The target is a (2Fe-2S)-binding protein from an unclassified Ammoniphilus, possibly a single domain of it: MKKKSLSVGSLKPGSKVKSPVPSPTNISIPKQPEQMDQSIRISQGQSHFSITPVKHTTLLSAALEQKQSVEYKCMKGTCGKCTVKVLDGQSLLSAPNQQENKKLDGALSQGYRLACQAVIS

The starting binder is a nanobody, numbered sequentially along its chain: EVQLVESGGGLVQPGGSLRLSCAASGSIDNILYMAWYRQAPGKGRELVAGILHNGYIYYADSVKGRFTISRDNAKNTLYLQMNSLRPEDTAVYYCAFRTYDGRTRTVLEYWGQGTLVTVSS

Here is the predicted structure of the unmutated complex.
């Protein structure tokens, strides 16, 4: 079902929730709001993006939820289409994972990450 | 049309265990993450645990060490093993999947109907 909602505000355990959006604060994953003072700034080709950190999301997921059109394809860390250069905020990202080490190798030391694999933590 | 169905709820004594399942019917593409939420009577819905598309797992502080989220890699089925249950864990538990539709640049949310967990003597 790709519907957001066709009707408003029904509370009905045991039936499909018609998404007039979950409660006002449900678009964020973490229960604790992240208090972050800086953006994560990235480039991809000639494009630049500024991503508000959302703890416990991938960099790609945060970008897409914030309507930043970072390119991607496989989301598995194998195709490389989601490669971005991190210009600021690298300390907010997880250590590179095995997929990133394999795909990016030496580019990791030059500030490149796979947006689909880097986790904001 | 995608439907999420939770099961495994019930009445259990403090200290007991339950295992929740969330099965998806239909095809789901471009999953960003899968998560369990809960809503206690008179309270807002809160995030319990989640799995990101890259396999990263997180837990709310209130359930760390007691709950384990997992998924079946061959299926779009999400599990929550709940151990050492406490009365404050009493809630309706919902699974949710978030996906990305690149054509509309829209995050879509799918919710199950909920399964009641009651922890009481």
């Amino acid at each position: 079902m790709k519907k957001k909602s066709l009707s408003v505000g029904s509370l009905k355990p045991g039936s499909k929730v018609k998404s007039p959006v979950p409660s006002p604060t449900n678009i964020s994953i973490p229960k604790q709001p992240e208090q972050m003072d800086q953006s994560i700034r990235i480039s991809q080709g000639q494009s630049h993006f500024s991503i508000t950190p959302v703890k416990h999301t991938t960099l790609l997921s945060a970008a897409l939820e914030q309507k930043q059109s970072v390119e991607y394809k496989c989301m598995k860390g194998t195709c490389g289409k989601c490669t971005v250069k991190v210009l600021d905020g690298q300390s907010l990202l997880s250590a590179p994972n095995q997929q990133e080490n394999k795909k990016l190798d030496g580019a990791l030391s030059q500030g490149y990450r796979l947006a689909c694999q880097a986790v904001i933590s | 049309e995608v439907q999420l169905v939770e099961s495994g709820g019930g009445l259990v004594q403090p200290g007991g265990s339950l295992r929740l399942s969330c099965a998806a019917s239909g095809s789901i593409d471009n999953i960003l993450y899968m998560a369990w939420y809960r809503q206690a009577p008179g309270k807002g819905r809160e995030l319990v645990a989640g799995i990101l598309h890259n396999g990263y797992i997180y837990y709310a502080d209130s359930v760390k060490g007691r709950f384990t989220i997992s998924r079946d890699n061959a299926k779009n089925t999400l599990y929550l093993q709940m151990n050492s249950l406490r009365p404050e864990d009493t809630a309706v538990y919902y699974c949710a999947f978030r996906t990305y539709d690149g054509r509309t640049r829209t995050v879509l949310e799918y919710w199950g109907q909920g399964t009641l967990v009651t922890v009481s003597s």

All structures are computed models of the binder with its target, and all binding outcomes are predictions drawn from them, not measurements.

Predicted binding after Y56V, in CDR2, is worse than that of the starting design. Binder Tyr56 hydrogen-bonds to target His56 and packs against target Val119. Valine keeps the Val119 contact but has no group that can form the hydrogen bond, and the pose shifts. Nonpolar packing alone appears insufficient here, and the starting design remains the current lead.

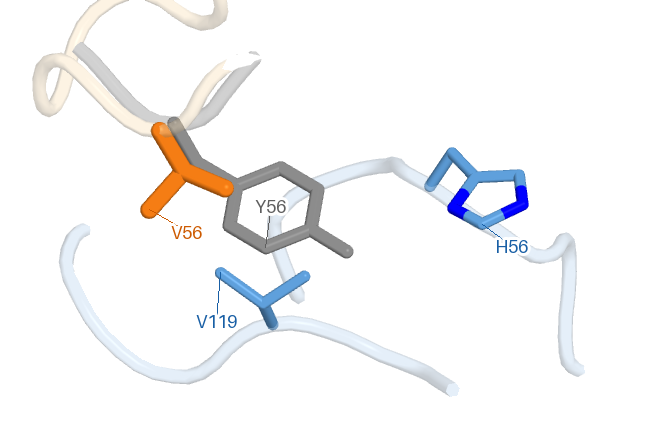
Y56V with target His56 and Val119; in the close-ups, old side chains are gray, new ones orange and target residues blue. Here and below, any dashes link polar atoms that lie close in one sampled model; the text goes by what most predictions agree on, which may be fewer bonds.

The CDR2 mutations L52E and N54K together likely make the binder much looser than the current lead. Binder Leu52 rests against target His56, Thr57, Thr58 and Val119, while binder Asn54 touches target Thr58 and hydrogen-bonds to the backbone of Gln117. The variant cannot be placed reliably on the target. Charged side chains may fit poorly against this largely uncharged surface, although their separate effects are unresolved.

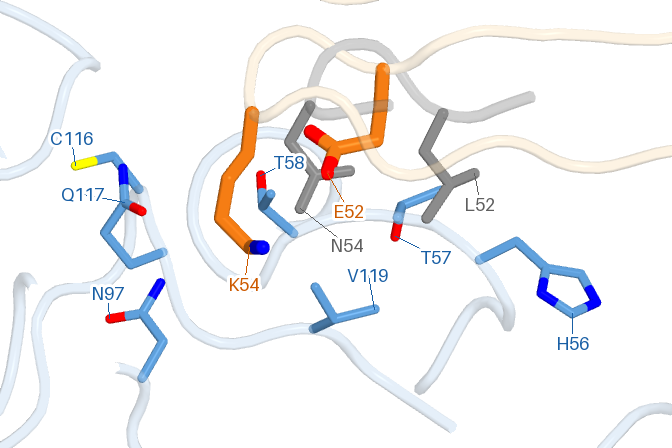
L52E and N54K with target His56, Thr57, Thr58, Gln117 and Val119.

If H53Y and N54L are introduced, the prediction is a severe impairment of binding. Binder His53 hydrogen-bonds to target Thr58 and the Met75 backbone, and packs against Thr58, Met75 and Cys116. The variant yields no dependable model of the complex. Tyrosine is larger and lacks histidine's ring nitrogens, and the leucine side chain cannot hydrogen-bond as Asn54 does, so either mutation could be responsible.

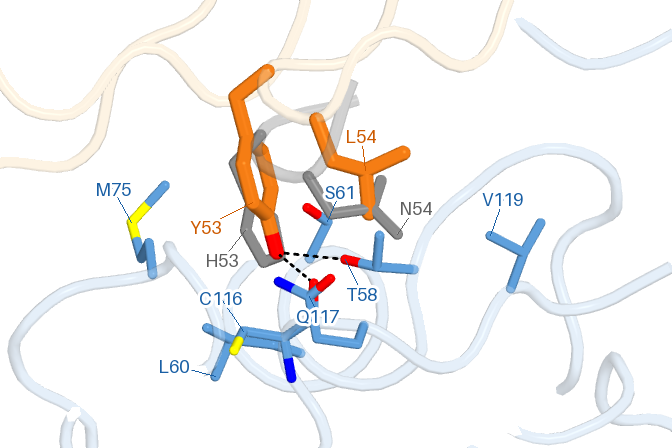
H53Y and N54L with target Thr58, Met75, Cys116 and Gln117.

Were the binder to take on L32I and Y58Q, the expected result would be a loss of binding strength. In CDR1, binder Leu32 only grazes target Ser61, Leu64 and Met75, whereas isoleucine packs against the helix residues Ser61 and Glu65. In CDR2, glutamine keeps the contact of binder Tyr58 with target His56. The pose shifts, bringing binder Asn30 against target Met75. These contacts do not explain the decline, and the pair is set aside.

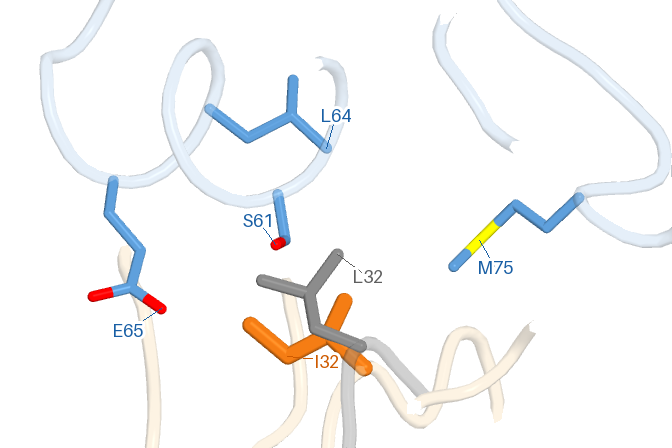
L32I with target Ser61, Leu64, Glu65 and Met75.

Modelled binding after Y33R, in CDR1, is better than that of the current lead. Neither tyrosine nor arginine holds a consistent contact with the target, so no direct interaction accounts for the gain. The pose does shift, and the effect may be indirect, through loop conformation or the added positive charge. This variant becomes the current lead.

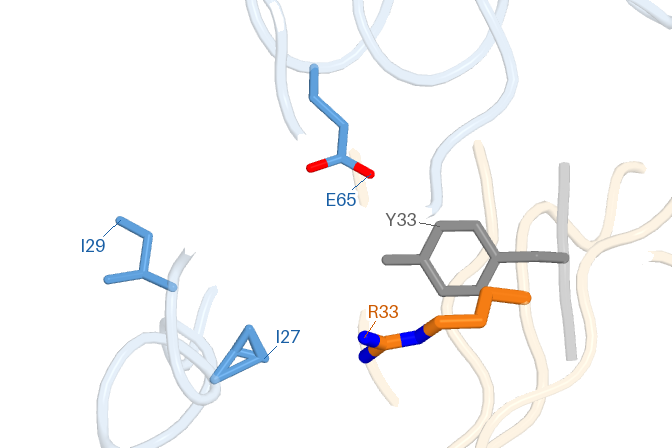
Y33R with target Ile27, Ile29 and Glu65.

Combining L32K with N54Y likely makes the binder far looser than the current lead. Binder Leu32 lies in light contact with target Ser61, Glu65 and Met75, and binder Asn54 still touches target Thr58 and bonds to the Gln117 backbone. No reliable pose emerges for the variant. Replacing the compact amide with a bulky ring is a plausible cause, but the lysine may also contribute.

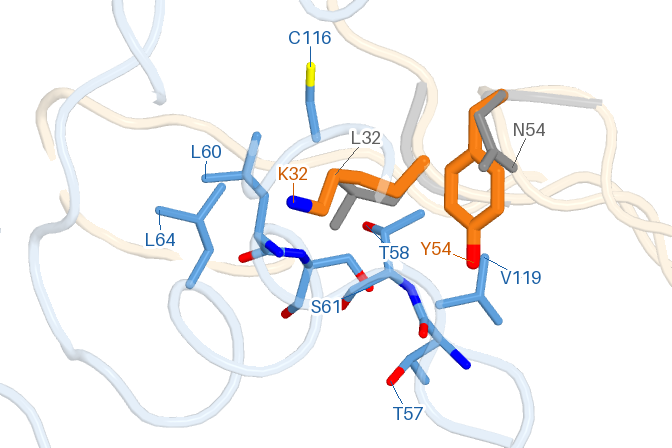
N54Y and L32K, laid onto the earlier design's pose, with target Thr58, Ser61, Leu64 and Val119.

If L52E and H53R are introduced, the computed verdict is impaired binding. Binder Glu52 stays against target Thr57 and Thr58 and hydrogen-bonds to the Thr58 backbone, but loses leucine's contacts with His56 and Val119. Of the interactions made by binder His53, arginine keeps only the packing against target Met75, which binder Leu32 also meets in the shifted pose. The new hydrogen bond apparently does not compensate for the close fit of the original pair.

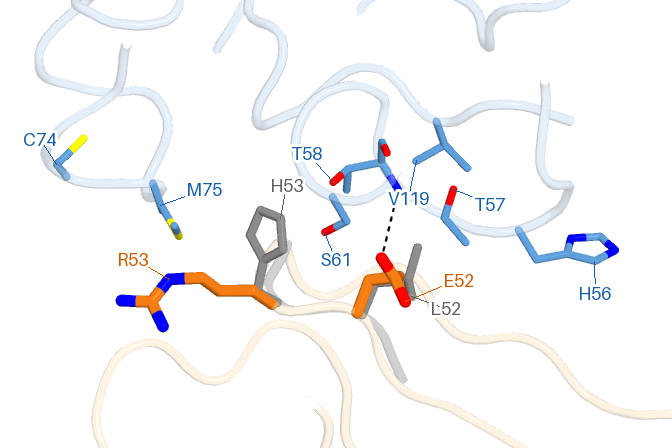
L52E and H53R with target His56, Thr57, Thr58, Met75 and Val119.

Were the binder to take on G102D, in CDR3, the predicted result would be an improvement in binding. Binder Gly102 only brushes target Tyr72, whereas aspartate hydrogen-bonds to it. The pose adjusts, and binder Asn54 gains packing against target Gln117. A short polar side chain seems to suit the position beside this loop tyrosine, although the benefit could come from the adjusted pose as well as the new bond. The current lead now carries Y33R and G102D.

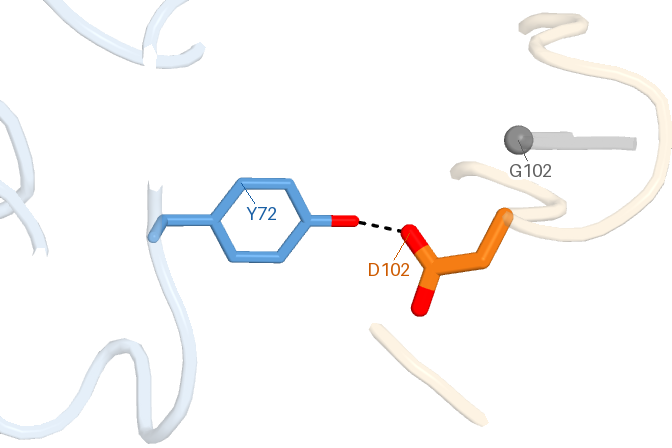
G102D with target Tyr72.

Predicted binding after Y110F, in CDR3, is on par with that of the current lead. Binder Tyr110 touches target Met1 in the starting design but has no persistent contact in the current lead, and phenylalanine has none either. The pose shifts, yet the hydroxyl appears dispensable. With no gain, the mutation is not carried forward.

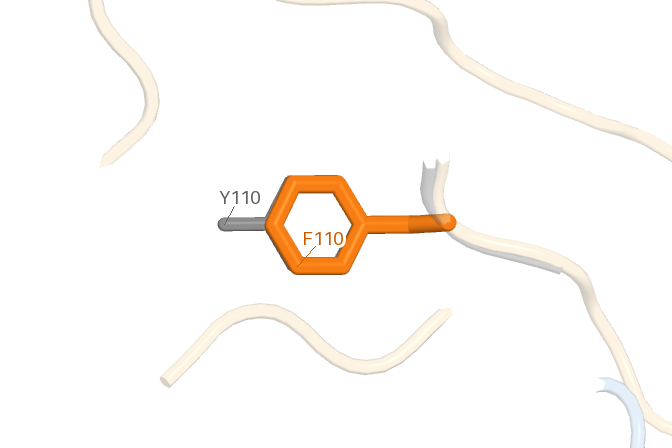
Y110F, with the old binder laid onto the new pose and no target residue close enough to be drawn.

H53T together with T106D likely makes the binder much looser than the current lead. Binder Thr53 loses histidine's hydrogen bonds to target Thr58 and the Met75 backbone, and only skims Met75 and Cys116. In CDR3, binder Thr106 has no regular partner, and aspartate makes just a glancing contact with target Lys67. The pose moves. Threonine is probably too short to stand in for histidine, though the effect of T106D is not separated.

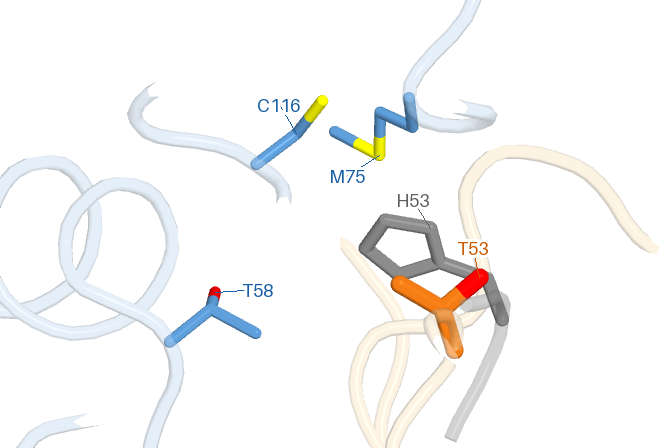
H53T with target Thr58, Met75 and Cys116.

If Y58F and Y100N are introduced, binding is expected to be impaired. Binder Phe58 still packs against target His56. In CDR3, binder Tyr100 packs against target Leu64 and Tyr72; asparagine keeps the Leu64 contact but meets Tyr72 through a hydrogen bond instead. As the pose shifts, binder Arg33 and Arg105 bond to the target backbone at His56 and Val70, respectively, and binder Arg98 packs against target Glu65. Binder Leu52 loses its packing on target Thr58, as does binder Asn54 on target Gln117. The added polar contacts seem not to repay the lost packing.

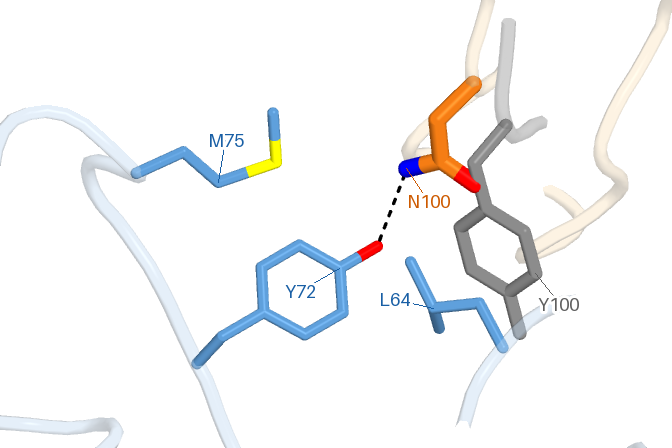
Y100N with target Leu64, Tyr72 and Met75.

Were the binder to take on T104E and V107N, both in CDR3, the modelled result would be a large loss of binding strength. Binder position 104 has no stable target contact before or after. Binder Val107 packs against target Leu6 and Glu65; asparagine keeps Glu65 and hydrogen-bonds to it but gives up Leu6. In the altered pose, binder Leu32 packs against target Met75. The lost nonpolar contact or the added negative charge may matter, but neither clearly explains so large a decline.

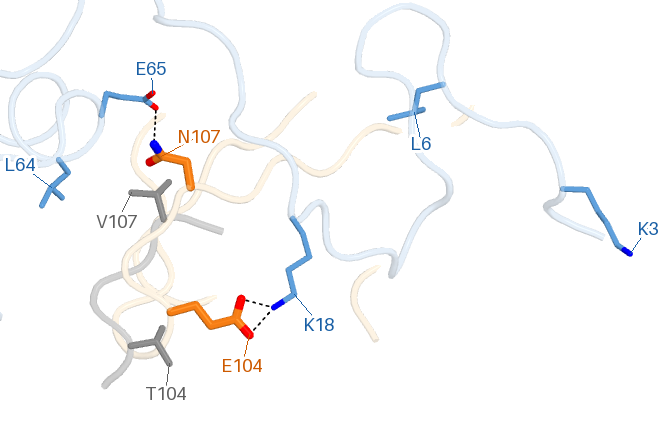
V107N and T104E with target Leu6, Leu64 and Glu65.

Computed binding after N54Y alone is far worse than that of the current lead. Binder Asn54 packs against target Thr58 and Gln117 and hydrogen-bonds to the Gln117 backbone. With tyrosine, the binder has no dependable placement. This mutation is therefore damaging even without L32K. Together with the lysine and leucine variants, it suggests that the site needs both the small size and the hydrogen-bonding geometry of asparagine.

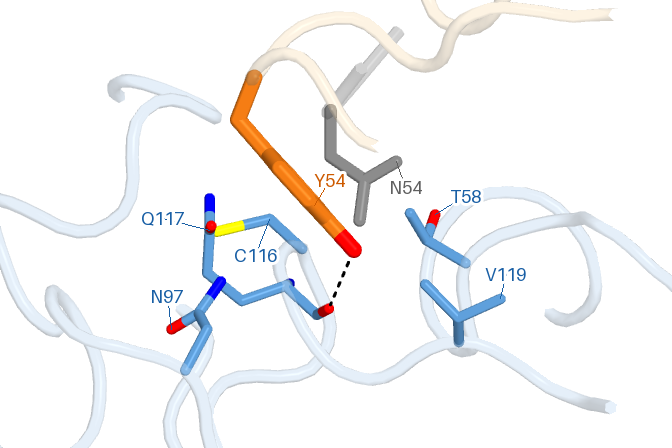
N54Y with target Thr58, Cys116, Gln117 and Val119.

L108P, in CDR3, likely makes the binder far looser than the current lead. Neither residue engages the target consistently, but the pose changes. Binder Leu52 loses its packing on target Thr58 and binder Asn54 its packing on target Gln117, while binder Leu32 settles against target Met75. Proline restricts the backbone and removes an amide hydrogen, so it may distort CDR3 and disturb the seating of CDR2 indirectly.

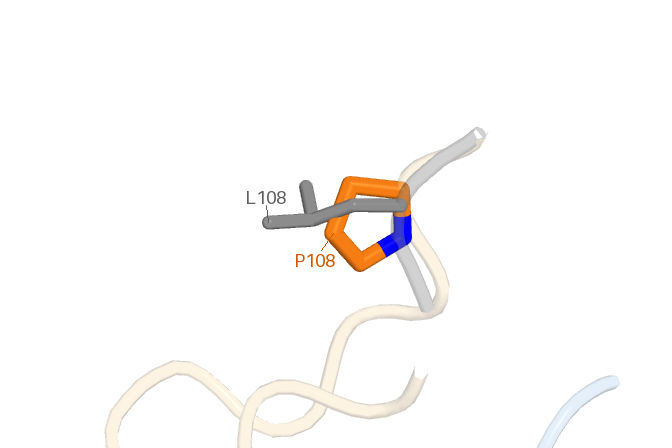
L108P, with the old binder laid onto the new pose and no target residue close enough to be drawn.

If Y100N and T104D are introduced, the prediction is a large impairment of binding. Binder Asn100 again keeps target Leu64 and trades ring packing on Tyr72 for a hydrogen bond, while position 104 still has no lasting contact. The shifted pose adds packing of binder Leu32 on target Met75 and binder Arg98 on target Glu65, and a bond from binder Arg105 to the target Val70 backbone. Both Y100N variants decline, as do both with an acidic residue at 104, but none isolates either change.

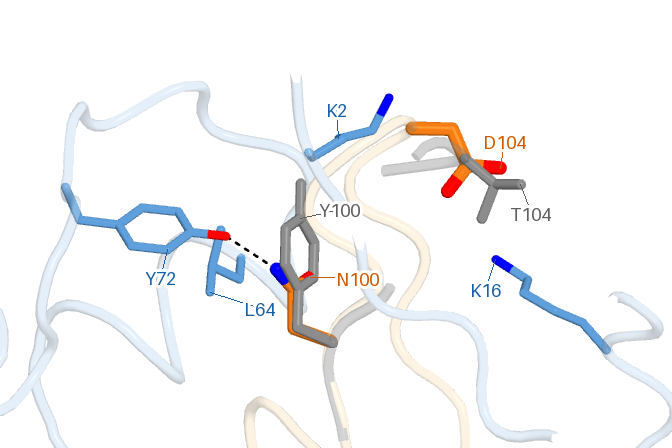
Y100N and T104D, with the old binder laid onto the new pose, beside target Lys2, Lys16, Leu64 and Tyr72.

Were the binder to take on Y58F and Y110V, the expected result would be weaker binding. Binder Phe58 preserves the packing on target His56, and position 110 makes no sustained contact with either side chain. The pose shifts, and binder Asn54 no longer packs against target Gln117. The mutated residues' contacts do not explain the result; the Tyr58 hydroxyl or the ring at 110 may support the binder's own structure.

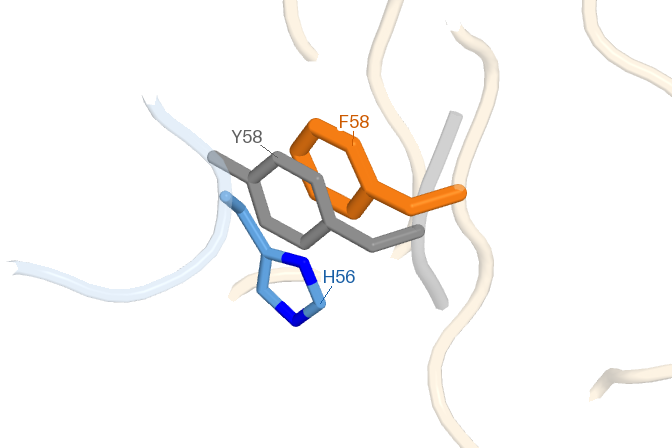
Y58F with target His56.

Predicted binding after I57T and D102S is better than that of the current lead. Binder position 57, in CDR2, has no steady partner on the target as either isoleucine or threonine. Binder Ser102 gives up aspartate's hydrogen bond and touches target Tyr72 only lightly, and the pose shifts. That bond is thus not essential in this combination. The contacts do not account for the gain, which cannot be assigned to either mutation. Both are carried forward.

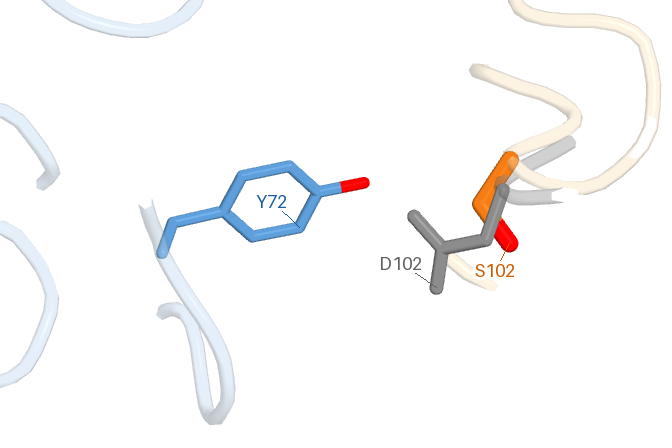
D102S with target Tyr72.

This variant is the best design overall. It differs from the start by Y33R, I57T and G102S, has a confidently modelled interface and is predicted to bind far better than the starting design.

Its sequence is: EVQLVESGGGLVQPGGSLRLSCAASGSIDNILRMAWYRQAPGKGRELVAGILHNGYTYYADSVKGRFTISRDNAKNTLYLQMNSLRPEDTAVYYCAFRTYDSRTRTVLEYWGQGTLVTVSS

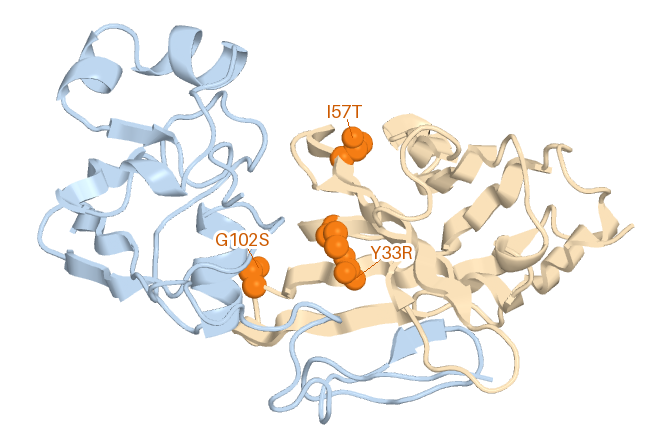
The final complex, with the target pale blue, the binder pale orange and the side chains that differ from the start as orange spheres.

The predictions favor a binder that keeps CDR2 closely fitted to the target's loops. Binder position 52 suits a nonpolar leucine against target His56, Thr57, Thr58 and Val119. Position 53 suits histidine, which bonds to target Thr58 and the Met75 backbone while packing against Met75 and Cys116. Position 54 favors a compact asparagine that bonds to the target Gln117 backbone, and position 56 a tyrosine that bonds to target His56 and packs against it and Val119. The evidence is most direct for 54 and 56, where single mutations lower predicted binding.

Around this core, the favored design keeps binder Tyr58 against target His56, the aromatic Tyr100 against target Leu64 and Tyr72, and the nonpolar Val107 against target Glu65. Positively charged binder Arg98 forms a salt bridge with Glu65, and binder Asn30 and Leu32 pack against target Met75 and Ser61, respectively; Arg98 and Asn30 are untested by mutation. The predicted gains come from positions with little or no direct contact: arginine at 33, a small polar residue at 102 and, tested only alongside Ser102, threonine at 57.

The predictions argue against tyrosine at 54, valine at 56 and proline at 108. On the weaker evidence of paired mutations, they also disfavor charged residues at 52 to 54, any of the tested replacements of His53 or Tyr58, acidic residues at 104, and asparagine at 100 or 107, where a new hydrogen bond comes at the cost of packing.